Q: The target is a gliding motility-associated C-terminal domain-containing protein from Bacteroidota: MIQNETEETEIRQPTFSIPNIFTPNGDNINDFFVIEQIPDIESSHLYIYNLSGRVLYEKMNYKNDWNGNHLPDGVYLYIYKFIYKGNEFIRKGTLTIKRR

The starting nanobody, numbered sequentially, is: QVQLQESGGGLVQAGGSLRLSCKASGIILSRFITTWYRQAPGKERELVALITPAGSTLTVDSVKGRFTISRDNVQNTVYLEMNNLKPEDTAVYYCNAWYVESGLDYWGQGTQVTVSS

In silico complex, binder last:
């Protein structure tokens, strides 16, 4: 677990929001997987996996435009790899797709 | 009862190689996302590599081509093969196992890797 409270002599991981749920049901509320955009993200790579770890969606320089395609409602894994101020970081977490 | 035991750390000269092992008891690692983290003195703990239940792997760019993560399901062990080691790889390396469905997350105690110049 990366912690930003330790002694720091280099660039720390930035704080920003990655949601754990979205509702791509066409009601214009949480229809896309939206990762908070912050300054100084130089590049990113988003991976979405099923629970067994099979890649279902992969996107370089993610543009907050993924609506879950035809994936069933359920729990998935995201891995978000990004370069911030010249340093590489990785966030991982669960993601629930819930249309109903 | 759930234990992750890292081993294989030590002192090595720059350019050398080590293989770290993370052996699990009480869980089956092939059902978990297994991750190697490292923490150098004065720095935040950082992710180095991970392997998913299906065997997909991801490594950070700073070690890409030098470090390889793998899993032996018979031995219930995840490895980190580290080649062409550099002084900046000096850190305590931790094994983490994360079961996505429940959010259960287990940590080893860490193994020290020291790379002398």
């Amino acid at each position: 677990m990366i912690q930003n409270e330790t002694e720091e002599t280099e660039i720390r991981q930035p704080t920003f929001s990655i949601p754990n749920i979205f509702t791509p049901n066409g009601d214009n509320i949480n229809d896309f997987f939206v990762i908070e955009q912050i300054p100084d993200i130089e590049s990113s790579h988003l991976y979405i996996y099923n629970l067994s770890g099979r890649v279902l969606y992969e996107k370089m320089n993610y543009k907050n435009d993924w609506n879950g395609n035809h994936l069933p409602d359920g729990v998935y894994l995201y891995i978000y790899k990004f370069i911030y101020k010249g340093n590489e970081f990785i966030r991982k977490g669960t993601l629930t797709i819930k249309r109903r | 009862q759930v234990q992750l035991q890292e081993s294989g750390g030590g002192l090595v000269q720059a350019g050398g190689s080590l293989r770290l092992s993370c052996k699990a008891s009480g869980i089956i690692l092939s059902r978990f996302i297994t991750t190697w983290y490292r923490q150098a003195p004065g720095k935040e703990r950082e992710l180095v590599a991970l392997i998913t239940p299906a065997g997909s792997t991801l490594t950070v760019d700073s070690v890409k081509g030098r470090f390889t993560i793998s899993r032996d399901n018979v031995q219930n062990t995840v490895y980190l093969e580290m080649n062409n080691l550099k002084p900046e790889d000096t850190a305590v390396y931790y094994c983490n196992a994360w079961y996505v469905e429940s959010g259960l997350d287990y940590w080893g105690q860490g193994t020290q890797v020291t790379v002398s110049s």

A: Every structure here, and every gain or loss in binding, is computed rather than measured.

Q: What is the verdict on the nanobody mutations Trp98Leu/Glu101Ala, in CDR3?

A: The starting design cannot be placed reliably on the target, so its contacts are unknown. The verdict is unfavourable: predicted binding drops. This candidate's position is uncertain too, leaving no structural explanation.

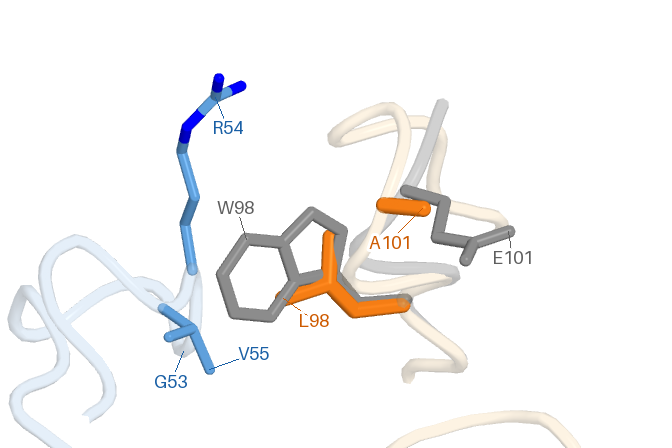
Trp98Leu/Glu101Ala near target Gly53, Arg54 and Val55, with the old binder overlaid on the new pose, old side chains gray, new ones orange and target residues blue. Only one of the repeated predictions is pictured each time, with dashes for its possible hydrogen bonds; the text counts only contacts that most of the models share.

Q: What does Trp98Leu/Glu101Pro/Asp105Glu, also in CDR3, do to the complex?

A: It weakens the modelled complex. Proline restricts the backbone, but without a trustworthy pose its role is unclear.

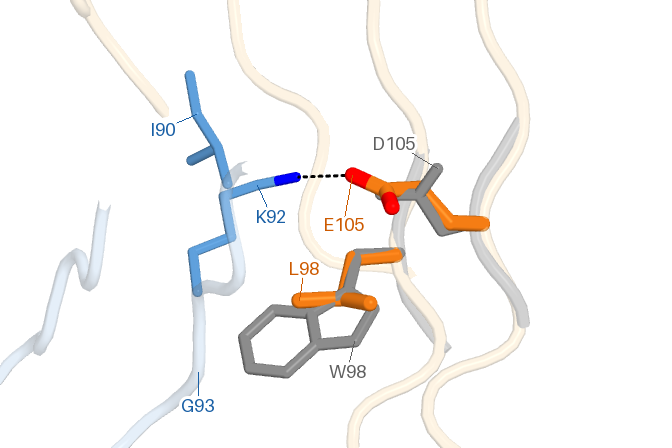
Trp98Leu and Asp105Glu near target Ile90 and Lys92, with the old binder overlaid.

Q: Is Ile33Trp/Pro53Val/Leu58Tyr, in CDR1 and CDR2, expected to make a weaker binder?

A: Yes, a weaker one is predicted. The added aromatic rings yield no definite binding mode.

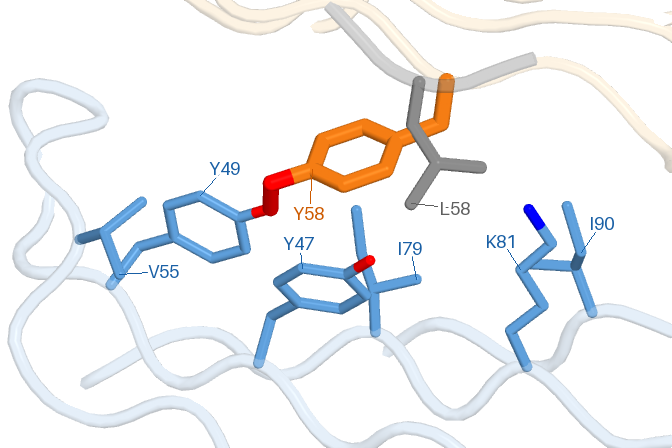
Leu58Tyr near target Tyr47, Tyr49 and Ile79.

Q: Does computed binding rise with Ile33Tyr/Thr52Ala/Leu58Ile, in the same loops?

A: No, it is predicted to fall. Position 52 loses its hydroxyl, though the placement remains too doubtful to blame that.

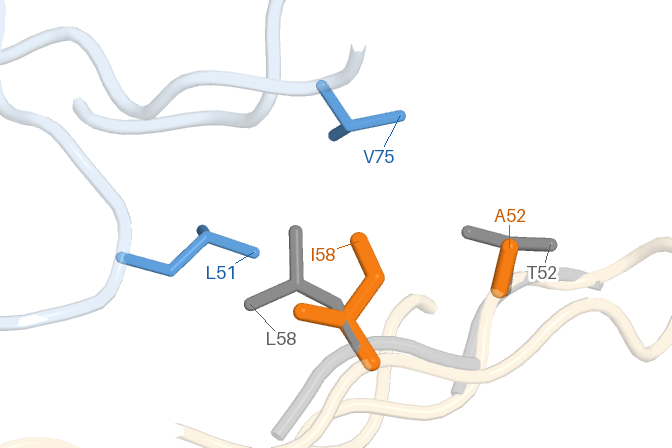
Leu58Ile and Thr52Ala, with target Leu51 and Val75 and the old binder overlaid.

Q: Which is predicted to bind more strongly, Thr35Pro/Thr52Leu/Leu58Ile or the starting design?

A: The starting design is expected to. Two polar side chains become nonpolar, and the docking stays unresolved.

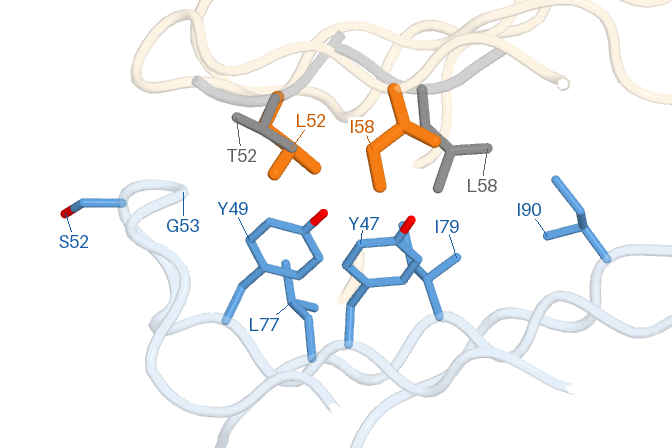
Thr52Leu and Leu58Ile near target Tyr47, Tyr49 and Gly53.

Q: Is Thr35Val/Pro53Leu/Ser56Pro, again in CDR1 and CDR2, predicted to bind less well?

A: Yes, less well in the prediction. Moving a proline could reshape CDR2, but no dependable contacts emerge.

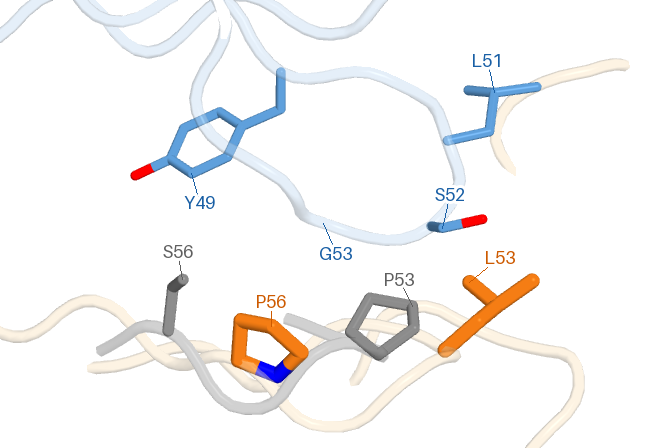
Pro53Leu and Ser56Pro near target Tyr49, Leu51 and Ser52.

Q: How would you judge Pro53Asp/Asn96Arg/Asp105Ser, which rearranges charges in CDR2 and CDR3?

A: Unfavourably; computed binding goes down. The pose is too uncertain to identify partners for the new charges.

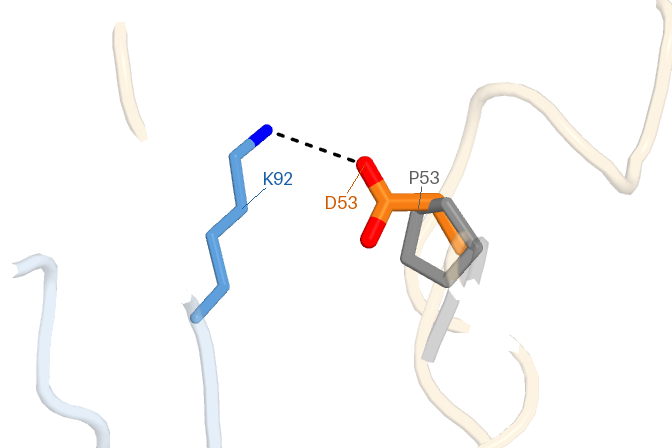
Pro53Asp near target Lys92, with the old binder overlaid.

Q: What does Leu58Ile/Trp98Leu do to the strength of the modelled complex?

A: It is predicted to weaken it, again without a settled pose. The starting design remains the current lead.

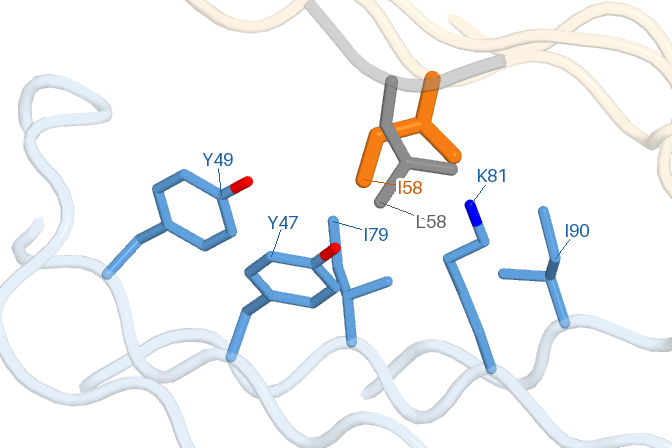
Leu58Ile near target Tyr47, Ile79 and Ile90.

Q: Is Ile33Val/Ser56His/Leu58Ile, in CDR1 and CDR2, expected to be a weaker binder?

A: No, it is predicted to be stronger and becomes the current lead, with a well-defined pose. His56 lies against target Tyr47, Tyr49 and Val55, hydrogen-bonding to Tyr49. Ile58 meets target Tyr47 and Ile79, while Val33 grazes target Leu77.

Histidine's polar ring plausibly suits these tyrosines, offering both packing and a hydrogen bond. No mutation is isolated, though, and Leu58Ile does not suffice in the earlier combinations.

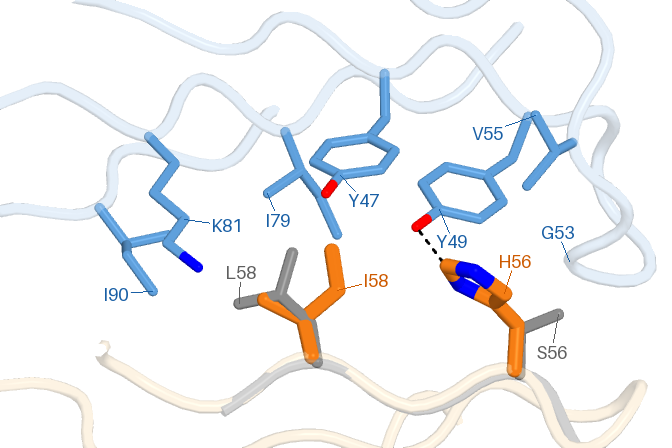
Leu58Ile and Ser56His near target Tyr47, Tyr49, Val55 and Ile79.

Q: Does modelled binding rise with Thr52Glu/His56Tyr/Glu101Asp?

A: Thr52 touches target Tyr49 and Gly53, hydrogen-bonding to the glycine's backbone. His56 sits at the target tyrosines, and Glu101 contacts target Leu51. Predicted binding falls sharply, and the pose becomes unreliable. The longer glutamate and tyrosine may be unable to reproduce CDR2's hydrogen bonds.

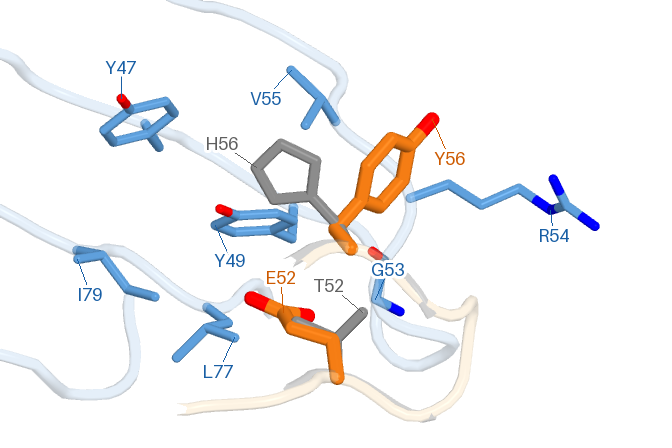
His56Tyr and Thr52Glu near target Tyr47, Tyr49 and Gly53, overlaid on the earlier pose.

Q: How does Leu50Ile/Thr52Asn/Ile58Trp, all in CDR2, rank against the current lead?

A: Leu50 and Ile58 share target Ile79, Ile58 also touches target Tyr47, and Thr52 bonds to target Gly53. The current lead is predicted to bind far more strongly. The candidate has no clear placement; tryptophan may crowd the patch, or asparagine may miss threonine's bond.

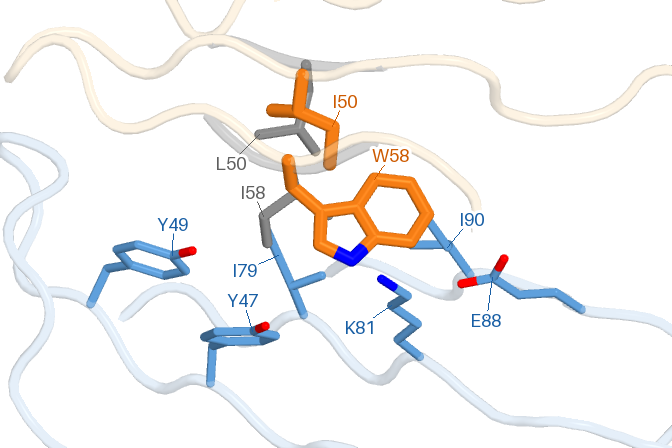
Ile58Trp and Leu50Ile near target Tyr47 and Ile79, overlaid on the earlier pose.

Q: Is Ala54Ser/Ile58Glu/Thr59Ser, also in CDR2, expected to bind less well?

A: Ala54 makes a backbone-to-backbone hydrogen bond with target Ser52 and touches target Gly53. Ile58 covers target Tyr47 and Ile79, and Thr59 has a backbone hydrogen bond with target Lys81. Predicted binding is far poorer, with no firm pose. Serines can keep backbone bonds, so putting glutamate on a hydrophobic patch is the likelier cost.

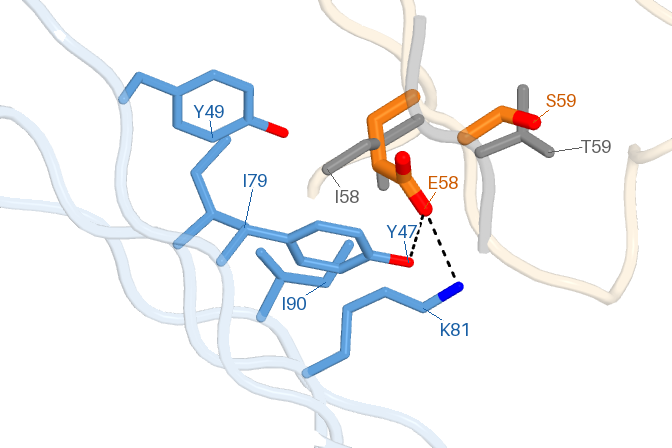
Ile58Glu and Thr59Ser near target Tyr47, Ile79 and Lys81.

Q: What is the verdict on Val33Leu/Leu50Phe/Thr52Ala?

A: Val33 brushes target Leu77, Leu50 rests on target Ile79, and Thr52 bonds to target Gly53. The prediction is strongly unfavourable, and the docking turns uncertain. Alanine has no hydroxyl to offer, and the two larger side chains may fit poorly.

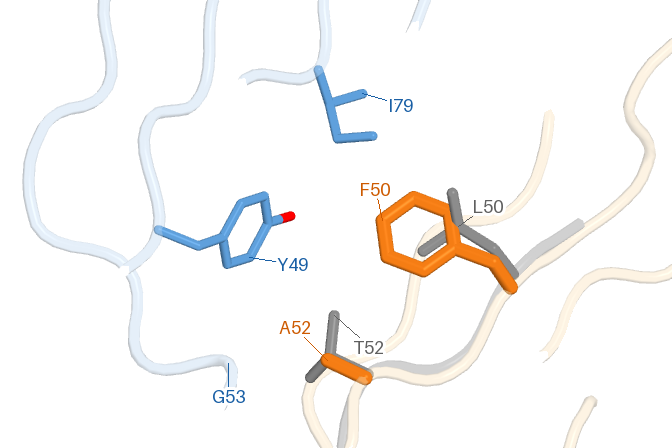
Thr52Ala and Leu50Phe near target Tyr49, Gly53 and Ile79.

Q: What does Leu50Ile/Glu101Ala/Gly103Gln do to the complex?

A: Leu50 contacts target Ile79. In CDR3, Glu101 contacts target Leu51 and Gly103 has no consistent partner. The modelled complex strengthens, making this the current lead.

Ile50 keeps target Ile79, Ala101 just reaches target Leu51, and Gln103 hydrogen-bonds to target Thr94, although framework Leu47 loses target Lys92. The new bond and the removal of a charge beside leucine may both help. Ile50's tolerance here also points to positions 52 or 58 in the earlier setback with Leu50Ile.

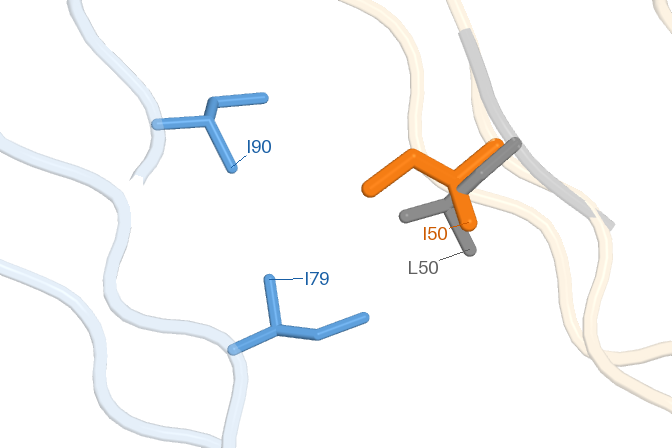
Leu50Ile near target Ile79 and Ile90.

Q: Is Phe32His/Trp98Leu predicted to make a weaker binder?

A: Phe32, in CDR1, has no lasting target contact, while Trp98 spans target Leu77, Lys92, Gly93 and Thr94. This candidate is predicted to be much stronger and becomes the current lead.

Leu98 keeps target Lys92 and Thr94. Val33 now nestles against target Leu77 and Lys92, and Thr35 hydrogen-bonds to that lysine. Framework Glu44 loses its salt bridge to target Arg12 and its bond to target Gln13.

The smaller leucine may let CDR1 settle closer, although His32, still without steady contact, could contribute indirectly. Trp98Leu features in lower-ranked candidates built on the starting design, so any benefit seems to depend on the surrounding residues.

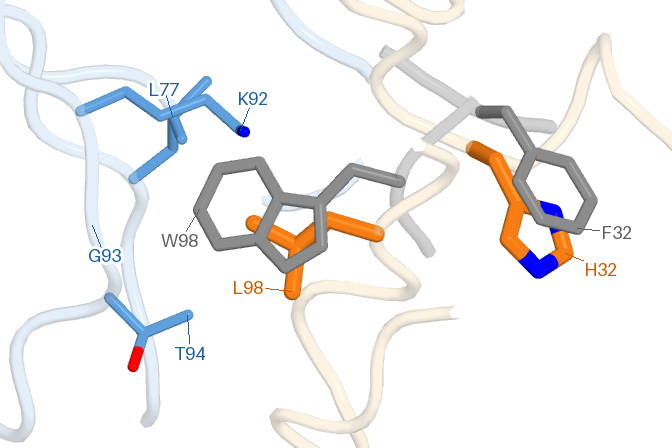
Trp98Leu and Phe32His near target Leu77, Lys92 and Thr94.

Q: Does computed binding rise with Ala101Pro/Ser102Glu, in CDR3?

A: Ala101 touches target Leu51, and Ser102 has no regular partner. Predicted binding falls. Pro101 keeps that contact and Glu102 finds none, but in CDR2, Thr52 loses packing with target Gly53 and His56 with target Tyr47. A stiffer CDR3 might shift the nanobody; the local contacts do not explain the drop.

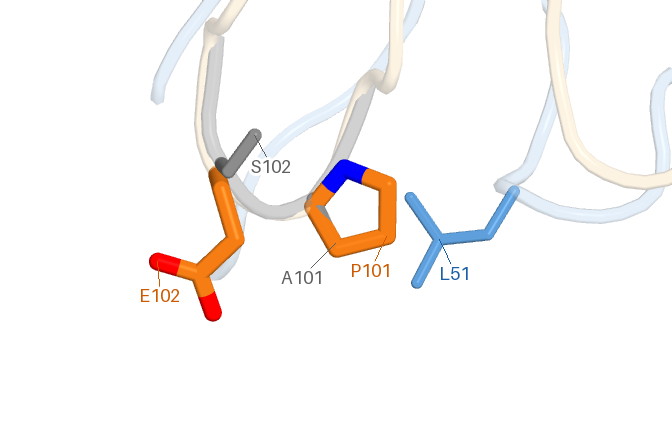
Ala101Pro and Ser102Glu near target Leu51.

Q: Which is expected to bind more strongly, Val33Tyr/Thr35Ile/Asn96Leu or the current lead?

A: Val33 lies against target Leu77 and Lys92, while Thr35 and CDR3's Asn96 both hydrogen-bond to that lysine. The current lead is predicted to win by far, and the candidate cannot be placed reliably. Nonpolar replacements probably deprive the lysine's charged tip of partners, and tyrosine may add crowding.

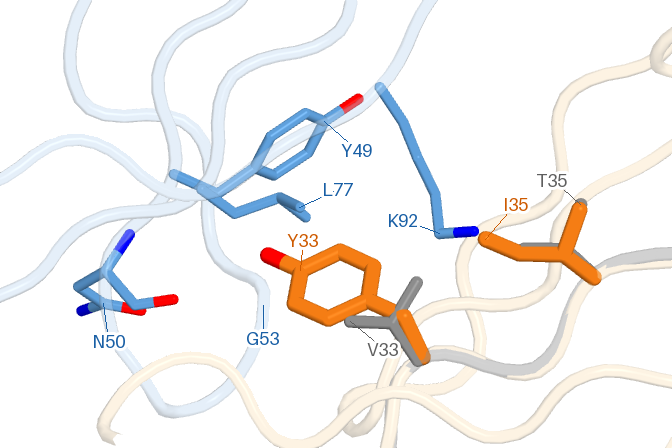
Val33Tyr and Thr35Ile near target Leu77 and Lys92, overlaid on the earlier pose.

Q: Is Thr35Ile/Leu98Trp/Ala101Leu predicted to bind less well?

A: Thr35 bonds to target Lys92, Leu98 touches target Lys92 and Thr94, and Ala101 meets target Leu51. Yes, predicted binding is much weaker.

Ile35 touches the lysine without hydrogen-bonding, Trp98 covers target Leu77, Lys92 and Gly93, and Leu101 keeps target Leu51. Val33 loses both its contacts, and framework Tyr37 loses its bond to the lysine. Salt bridges from framework Glu44 to target Arg12 and Asp61 to target Lys81 do not compensate. This fits tryptophan displacing CDR1, though Thr35Ile could be equally responsible.

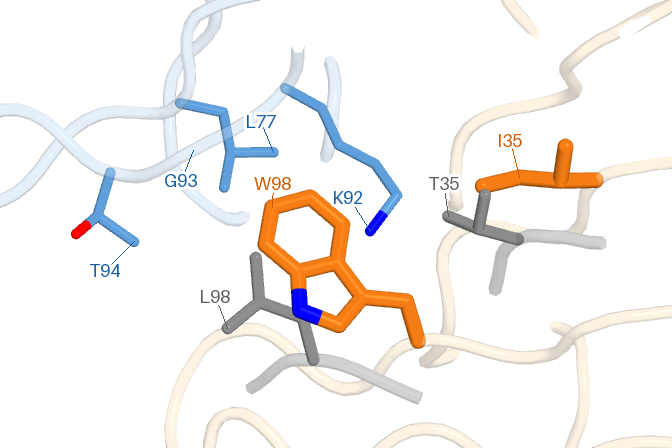
Leu98Trp and Thr35Ile near target Leu77, Lys92 and Gly93.

Q: Which design is best overall?

A: The one carrying Phe32His/Ile33Val/Leu50Ile/Ser56His/Leu58Ile/Trp98Leu/Glu101Ala/Gly103Gln, which has a confidently modelled interface and far better predicted binding than the start: QVQLQESGGGLVQAGGSLRLSCKASGIILSRHVTTWYRQAPGKERELVAIITPAGHTITVDSVKGRFTISRDNVQNTVYLEMNNLKPEDTAVYYCNALYVASQLDYWGQGTQVTVSS

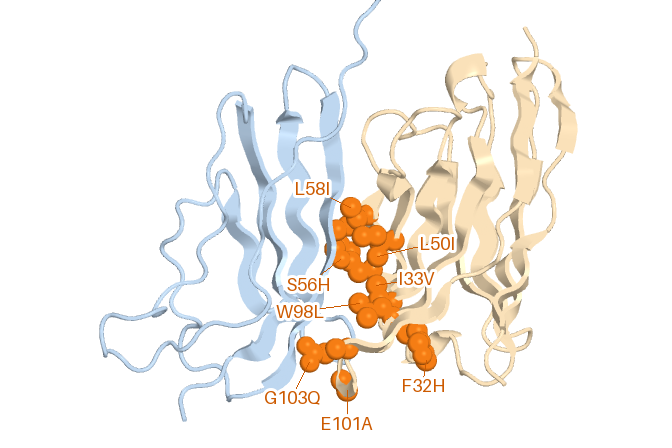
The final complex, with the target pale blue, the binder pale orange and side chains differing from the start as orange spheres.

Q: What does this target want from a binder?

A: The predictions favor surrounding target Lys92 with neutral hydrogen-bonding side chains, namely Thr35, Tyr37 and Asn96, flanked by modest hydrophobic ones, Val33 and Leu98.

In CDR2, they favor aliphatic Ile50 and Ile58 over target Ile79, His56 against target Tyr47 and Tyr49, and Thr52 and Ala54 bonding to the target's Ser52–Gly53 backbone. In CDR3, Val100 and Ala101 cover target Leu51, while polar Gln103 reaches target Thr94. The framework adds Leu47 and Val60 against target Ile90, and a salt bridge from Lys43 to target Glu10.

They disfavor combinations that put bulky rings at 33, 50, 58 or 98, place charge at 58, replace Thr52, or strip target Lys92 of its polar partners. Because the mutations come in groups, each single-position preference remains an inference.